The target is glucose-inhibited division protein B from Hujiaoplasma nucleasis.

Target sequence: MEFLNRLINLLDVNIHLIHGRAEELGIFNEFDIIMARAVAKLNILVEMALPMLKINGYFVAFKSIHYQEELDQAKHAIELLGGKVEKIINYTLTEDLQHVYILIRKIKHSPKIYPRSFAKIKKSPL

Starting minibinder: MMLAVLANGNFDNYEVKAIQMVEVDEEELTEEEEEEIYEELLRELEELYAEFLRVMRYMKRNGIIR

Backbone model:
């Protein structure tokens, strides 16, 4: 596997693109806001994202309007990793294009053992 | 695979990064295949960044961030 670390000019904003495995990134308590899109359950996403947030930072998940079961399944992971669901924003562009943003604030530090390796996260989600 | 936009700073002066997290053990690709994957990644990142800006505006308007 190869890390791609590129500078991207997008809408006159320079964006550093980092390509890599979660356990190799070494990012902790660094960001104020993280927004993610992934084909993964919320409990998996929060284990990858919450350790990278500063206290009082926000993780924003993009989910369907049928998010509730997934959110319920993630409650333990969110709490364990130091997060709290602050707000759920319903967004409707058209009748057929509805989704939510789930805003999770980091209110305490994540235990140092997280994130686990990605293989463990996928095989045994919190 | 997870694509994320990460930001640090205040609303008026965010420094923004993007991370593509991969599962591991991607096969080696030709130069042409890598370029196709990169172009699709750029499209996905543009969409995600637009959503990011929308959420940031909402959060500022509603007093969630400064």
């Amino acid at each position: 596997m190869e890390f791609l670390n590129r500078l991207i000019n997008l809408l006159d904003v320079n964006i550093h693109l980092i390509h890599g495995r979660a356990e190799e990134l070494g990012i902790f308590n660094e960001f104020d806001i993280i927004m993610a899109r992934a084909v993964a359950k919320l409990n998996i996403l929060v284990e990858m994202a919450l350790p990278m947030l500063k206290i009082n930072g926000y993780f924003v998940a993009f989910k369907s309007i049928h998010y509730q079961e997934e959110l319920d399944q993630a409650k333990h992971a969110i709490e364990l990793l130091g997060g709290k669901v602050e707000k759920i924003i319903n967004y409707t562009l058209t009748e057929d294009l509805q989704h939510v943003y789930i805003l999770i604030r980091k209110i305490k530090h994540s235990p140092k053992i997280y994130p686990r390796s990605f293989a463990k996260i996928k095989k045994s989600p919190l | 695979m997870m694509l994320a936009v990460l930001a640090n700073g205040n609303f008026d002066n965010y420094e923004v990064k993007a991370i593509q997290m991969v599962e591991v053990d991607e096969e080696e690709l030709t130069e042409e295949e890598e370029e196709e994957i990169y172009e699709e990644l750029l499209r996905e990142l543009e969409e995600l960044y637009a959503e990011f800006l929308r959420v940031m505006r909402y959060m500022k308007r509603n007093g969630i961030i400064r």

Every structure and binding effect described here is computed, not measured.

## Design 1: Ile19Leu and Glu51Pro

Once Ile19Leu and Glu51Pro enter the starting binder, the predicted interaction weakens sharply. Ile19 originally rests against the target's Ile18 and Leu25, while Glu51 hydrogen-bonds to its Tyr101. No reliable pose emerges, plausibly because proline disrupts the binder's helix. The starting sequence remains the working design.

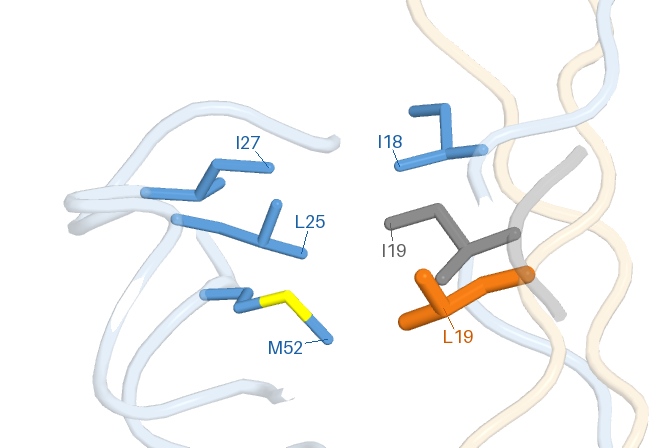
Ile19Leu near target Ile18 and Leu25, with the old side chain gray, the new one orange and target residues blue. Here and below, any dashes link polar atoms that lie close in one sampled model; some don't hold up in repeat predictions, and the text doesn't count them.

## Design 2: Leu3Met and Gly9Asn

Per the model, Leu3Met with Gly9Asn probably impairs recognition of the target. Both positions keep their backbone hydrogen bonds, to target Arg37 and Asp32 respectively. The cost may be indirect, since the binder's Asn8 loses its bond to target Lys54.

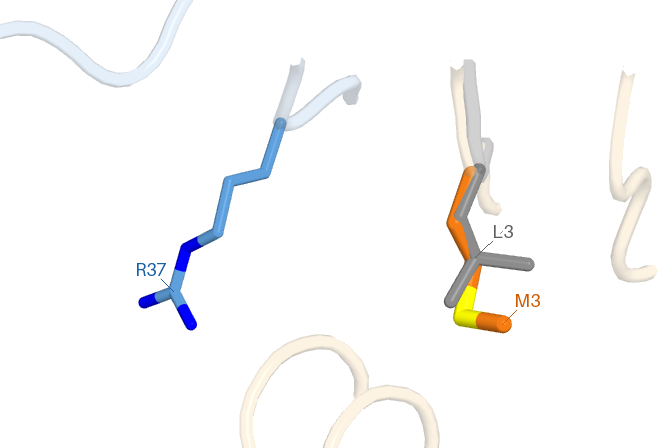
Leu3Met beside target Arg37.

## Design 3: Met1Val and Glu23Gln

Introduce Met1Val and Glu23Gln and you get no real shift in predicted binding. Position 1 only grazes the target either way. Gln23, in a loop, gives up a salt bridge to target Lys122 and meets Arg21 as the pose shifts. Neither replacement is kept.

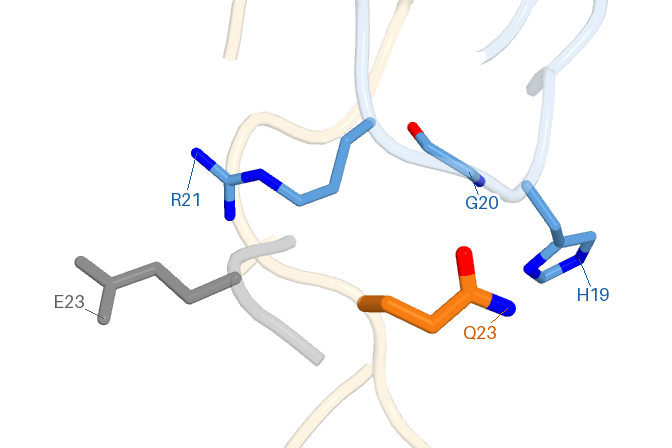
Glu23Gln near target Arg21, with the old binder laid onto the new pose.

## Design 4: Ile19Val and Glu23Leu

Ile19Val with Glu23Leu, compared with the working design, is predicted to reduce affinity. On the binder's second strand, the shorter valine still reaches target Ile18 but no longer Leu25. Leu23 cannot form the salt bridge, but design 3 tolerates that loss, so thinner hydrophobic packing seems the likelier cause.

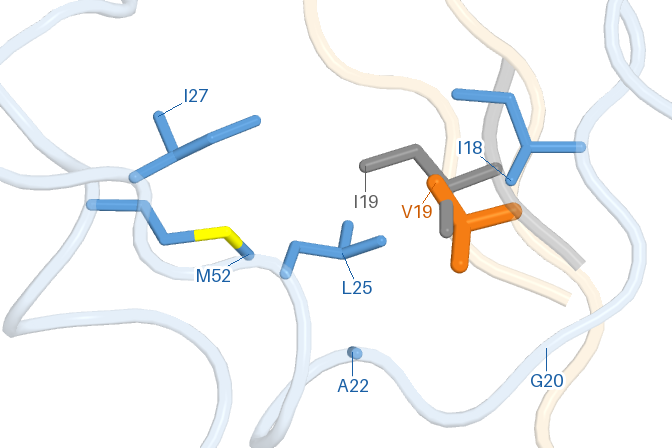
Ile19Val near target Ile18 and Leu25.

## Design 5: Lys17Phe and Gln20Arg

The binder with Lys17Phe and Gln20Arg is expected to bind more avidly than the working design. Phe17 trades a salt bridge with target Glu30 for contact with His16, while staying against Phe31, a fitting place for an aromatic ring. Arg20 keeps its backbone pairing and adds a hydrogen bond to target His19. Either second-strand replacement could be responsible, and both carry forward.

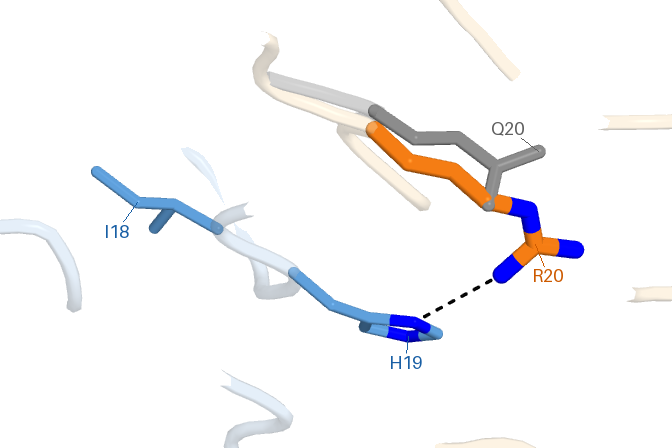
Gln20Arg beside target Ile18 and His19.

## Design 6: Met21Lys and Ile65Gln

In the prediction, Met21Lys and Ile65Gln render the binder far less sticky. Met21 nestles against target Ala22 and Met48, whereas lysine turns to Phe118, perhaps because its charge suits that nonpolar patch poorly. Near the binder's end, Gln65 keeps target Tyr58 but loses Ile33.

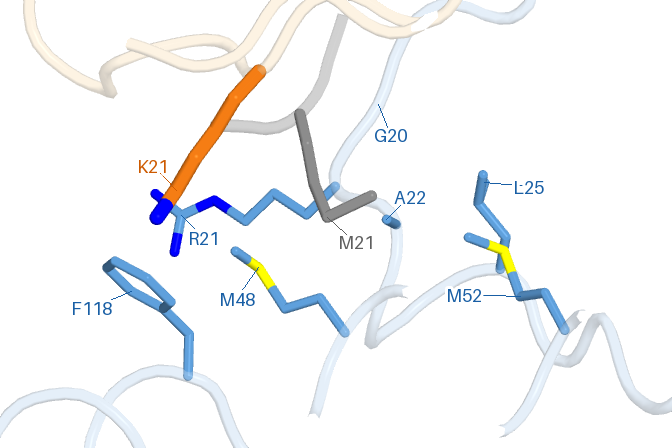
Met21Lys among target Ala22, Met48 and Phe118.

## Design 7: Val22His and Glu44Gln

Once Val22His and Glu44Gln are introduced, the modelled interaction weakens greatly. Val22 touches target His19 and Arg21 and pairs with the Gly20 backbone, but histidine merely brushes Arg21. Helix position 44 has little contact to lose, which points toward frayed strand pairing.

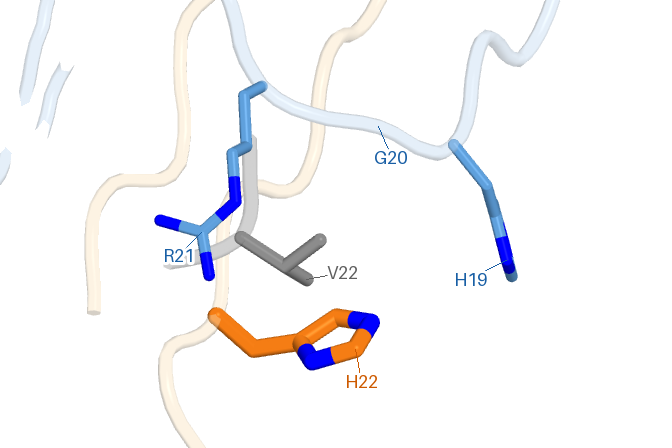
Val22His beside target His19, Gly20 and Arg21.

## Design 8: Tyr14Ser and Arg54Lys

Per the model, Tyr14Ser with Arg54Lys probably impairs recognition severely. The small serine loses the ring's contact with target Ile33, and helix position 54 moves from target Tyr91 to Leu93. The whole binder docks differently, so the cause is hard to assign.

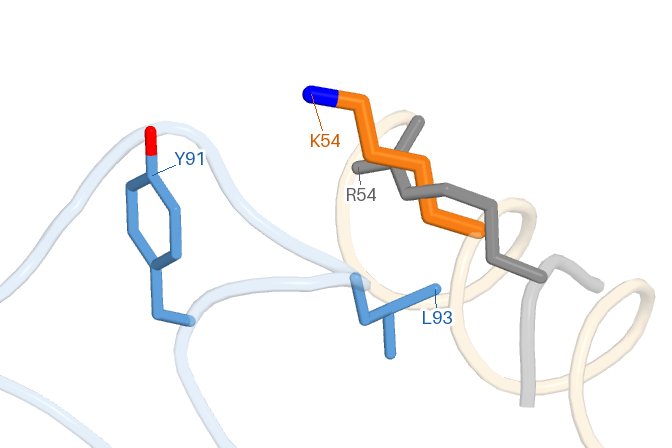
Arg54Lys near target Tyr91 and Leu93.

## Design 9: Tyr38Trp and Glu44Trp

Put Tyr38Trp and Glu44Trp into the helix and you get a steep decline in predicted binding. Position 38 switches from target Arg6 to Phe3, while Trp44 hardly engages. The added bulk may unsettle nearby packing, as the binder's Leu41 loses target Leu17.

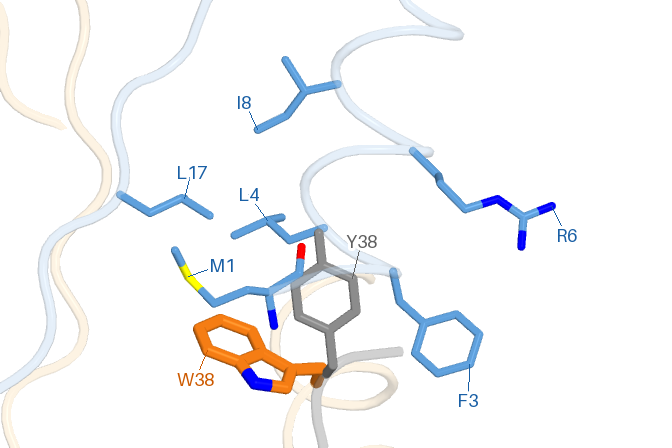
Tyr38Trp near target Phe3 and Arg6.

## Design 10: Leu45Met and Tyr49Arg

Leu45Met with Tyr49Arg is predicted to roughly preserve the working design's affinity. Arg49 abandons the tyrosine's contacts with target Leu11, Val13 and Ile15. One helical turn away, Met45 exchanges target Leu10 for Leu7 and Leu11, possibly compensating. The pair is not kept.

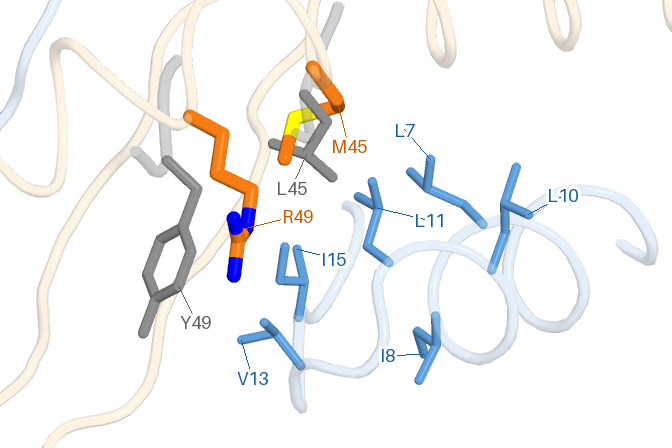
Tyr49Arg and Leu45Met near target Leu7, Leu11 and Ile15.

## Design 11: Ala7Leu, Arg20Ile and Tyr38Arg

With Ala7Leu, Arg20Ile and Tyr38Arg, the binder is expected to bind far less avidly. It adopts another pose, in which position 7 loses its backbone bonds to target Asp32 and Ile33, and position 20 those to Ile18 and Gly20. Arg38 finds no steady partner. Losing pairing on both strands probably explains much of the drop.

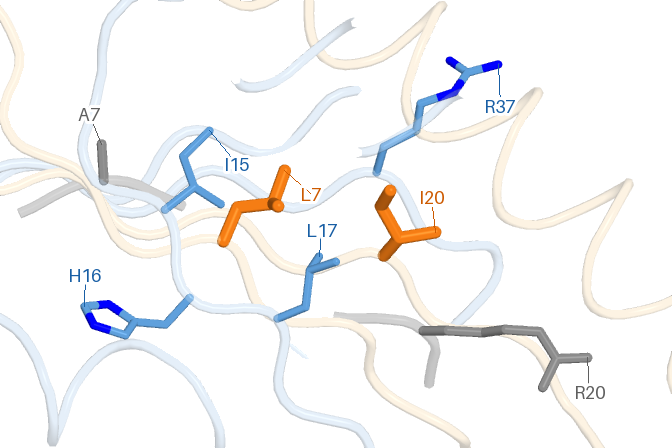
Ala7Leu and Arg20Ile near target Ile15 and Arg37, with the old binder laid onto the new pose.

## Design 12: Val22Glu and Leu42Val

As modelled, Val22Glu and Leu42Val make the binder less sticky. Glu22 still touches target His19 but, like histidine earlier, loses the backbone bond to Gly20. On the helix, the shorter Val42 loses target Ile8. Either loss could matter.

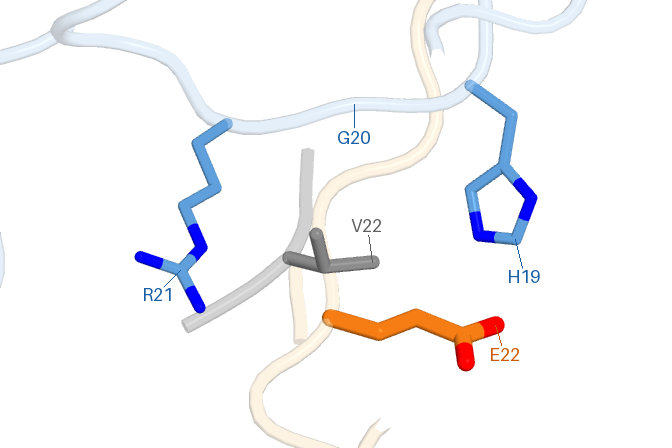
Val22Glu beside target His19, Gly20 and Arg21.

## Design 13: Leu6Ala and Leu41Phe

Once Leu6Ala and Leu41Phe are introduced, the predicted interaction strengthens. The larger Phe41 keeps target Leu17 and adds Leu4 and Leu7, plausibly filling that greasy surface better. On the first strand, Ala6 retains target Phe31 and Ile34 but loses Met52. Their effects cannot be separated, and both join the working design.

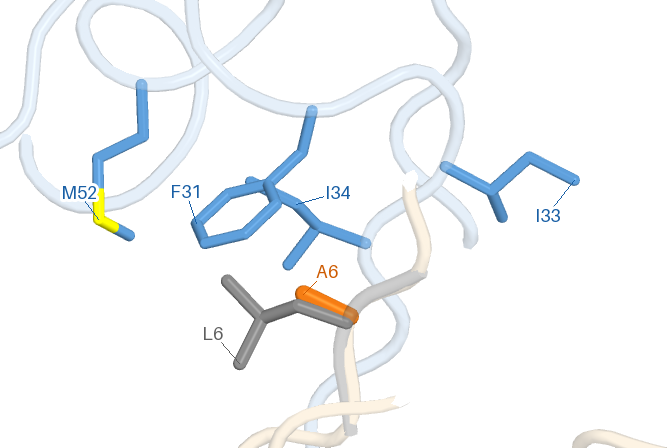
Leu6Ala near target Phe31, Ile34 and Met52.

## Design 14: Gly9Met and Leu42Ser

Per the model, Gly9Met with Leu42Ser probably damages recognition badly. Loop position 9 loses its bond to target Asp32, and the small, polar Ser42 leaves target Leu7 and Leu11 for Leu4. The pose shifts, also breaking the binder's Val5 away from its backbone partner, target Met35.

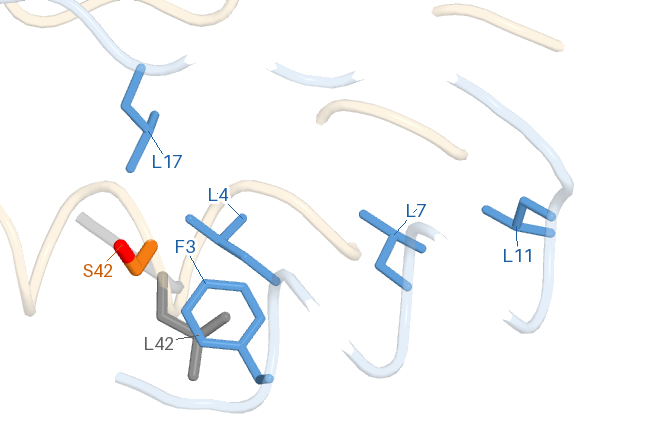
Leu42Ser among target Leu4, Leu7 and Leu11.

## Design 15: Asn8Phe and Leu42Arg

Introduce Asn8Phe and Leu42Arg and computed binding falls steeply. Asn8 hydrogen-bonds to target Glu30 and Lys54, which a phenyl ring cannot do, and Phe8 settles by target His16 and Phe31 in a shifted pose. Charged Arg42 only skims the hydrophobic surface.

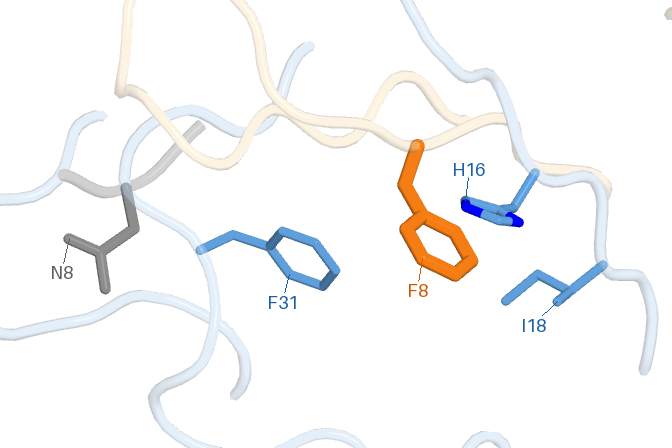
Asn8Phe near target His16 and Phe31, with the old binder laid onto the new pose.

## Design 16: Asn8Arg and Val55Ile

Asn8Arg with Val55Ile is predicted to leave affinity about level with the working design. Arg8 forms a salt bridge with target Glu30, perhaps substituting for the asparagine's bonds. On the helix, Ile55 keeps target Tyr101 but loses Met35 and Val60. Neither is adopted.

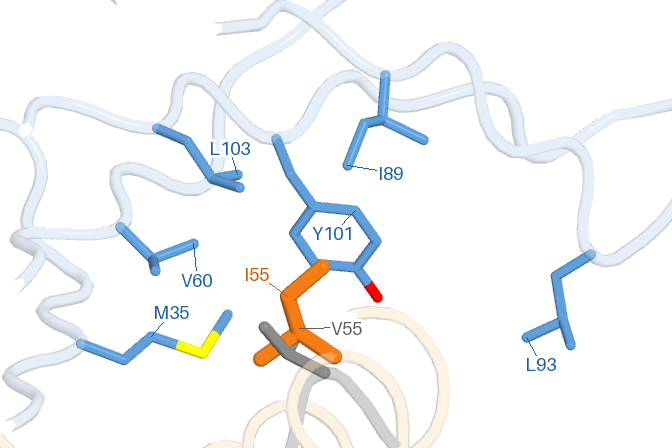
Val55Ile near target Met35, Val60 and Tyr101.

## Design 17: Asn8Phe and Ile37Leu

The binder with Asn8Phe and Ile37Leu is expected to bind much less avidly. Leu37 loses the helix's contact with target Phe3, and Phe8 again pairs with target His16 in an altered pose. The repetition suggests that Phe8 favors a poorer strand alignment, though it is never tested alone.

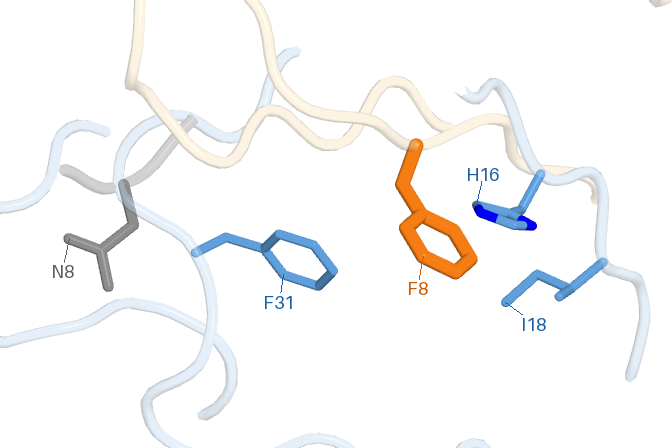
Asn8Phe beside target His16, Ile18 and Phe31, with the old binder laid onto the new pose.

## Design 18: Met2Ile, Ala4Val and Glu51Asp

In the model, Met2Ile, Ala4Val and Glu51Asp render the binder stickier. Ile2 adds target Ala38 and Phe118, and Val4 adds Ile34; such branched side chains generally suit a strand. The shorter Asp51 keeps the hydrogen bond to target Tyr101 and gains a salt bridge with Arg37. Any of these could contribute, and all three carry forward.

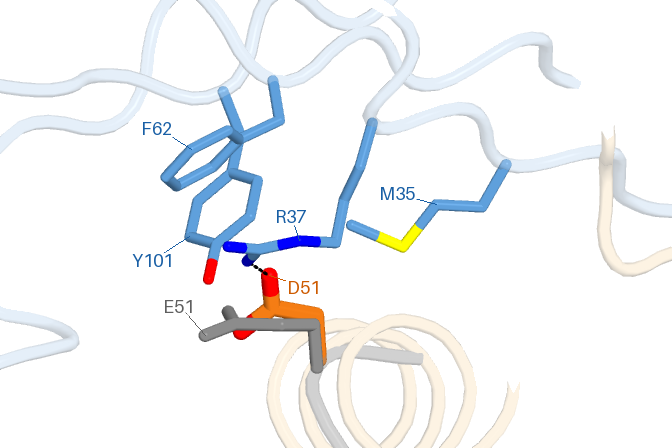
Glu51Asp near target Met35, Arg37 and Tyr101.

## Design 19: Gly9Arg and Val22Thr

Once Gly9Arg and Val22Thr are introduced, the predicted interaction persists essentially unaltered. Arg9 keeps the backbone bond to target Asp32, so glycine seems dispensable there. Thr22, branched like valine, preserves pairing with target Gly20 and adds Ala22, though it loses packing against His19 and Arg21. The working design stands.

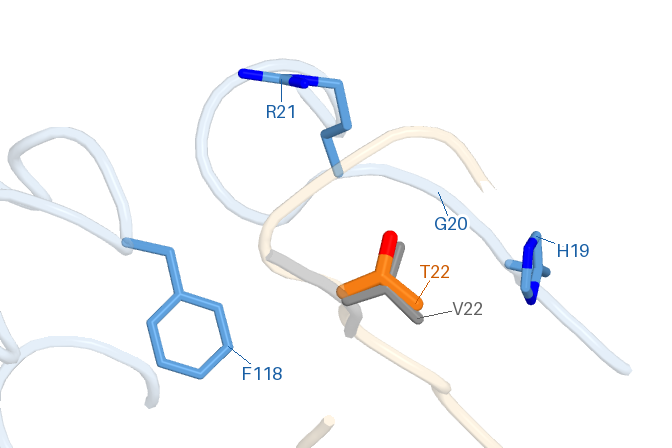
Val22Thr beside target His19, Gly20 and Arg21.

## What the predictions favor

The best overall is design 18, predicted to bind far better than the start. It carries Met2Ile, Ala4Val, Leu6Ala, Lys17Phe, Gln20Arg, Leu41Phe and Glu51Asp.

Final sequence: MILVVAANGNFDNYEVFAIRMVEVDEEELTEEEEEEIYEEFLRELEELYADFLRVMRYMKRNGIIR

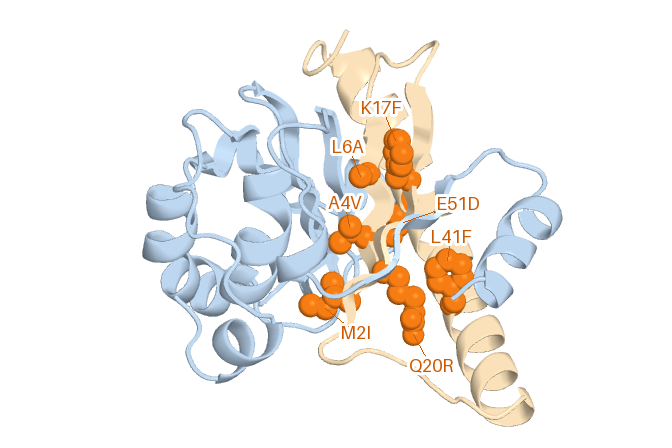
The final complex, with the target pale blue, the binder pale orange and side chains that differ from the start as orange spheres.

The predictions favor a binder that pairs two strands with the target's backbone: binder positions 5 and 7 with target Asp32, Ile33 and Met35, and positions 16, 18, 20 and 22 with target His16, Ile18 and Gly20. Because replacements come in groups, individual side-chain preferences are inferences.

Along those strands, the model favors branched hydrophobic residues at 2, 4 and 19, an aromatic at 17 and methionine at 21, while alanine suffices at 6. Positions 8 and 20 suit polar side chains that can hydrogen-bond, and 22 suits valine or threonine. On the helix, Phe41 and Leu42 cover the target's leucine-rich patch, and Asp51 engages its Arg37 and Tyr101.

The predictions argue against proline within the helix, phenylalanine at 8, lysine at 21, histidine or glutamate at 22, and smaller or polar residues at 42. Designs that replace the binder's Tyr14 or Tyr38 also fare poorly. Above all, they favor adding side-chain contacts while keeping both strands paired.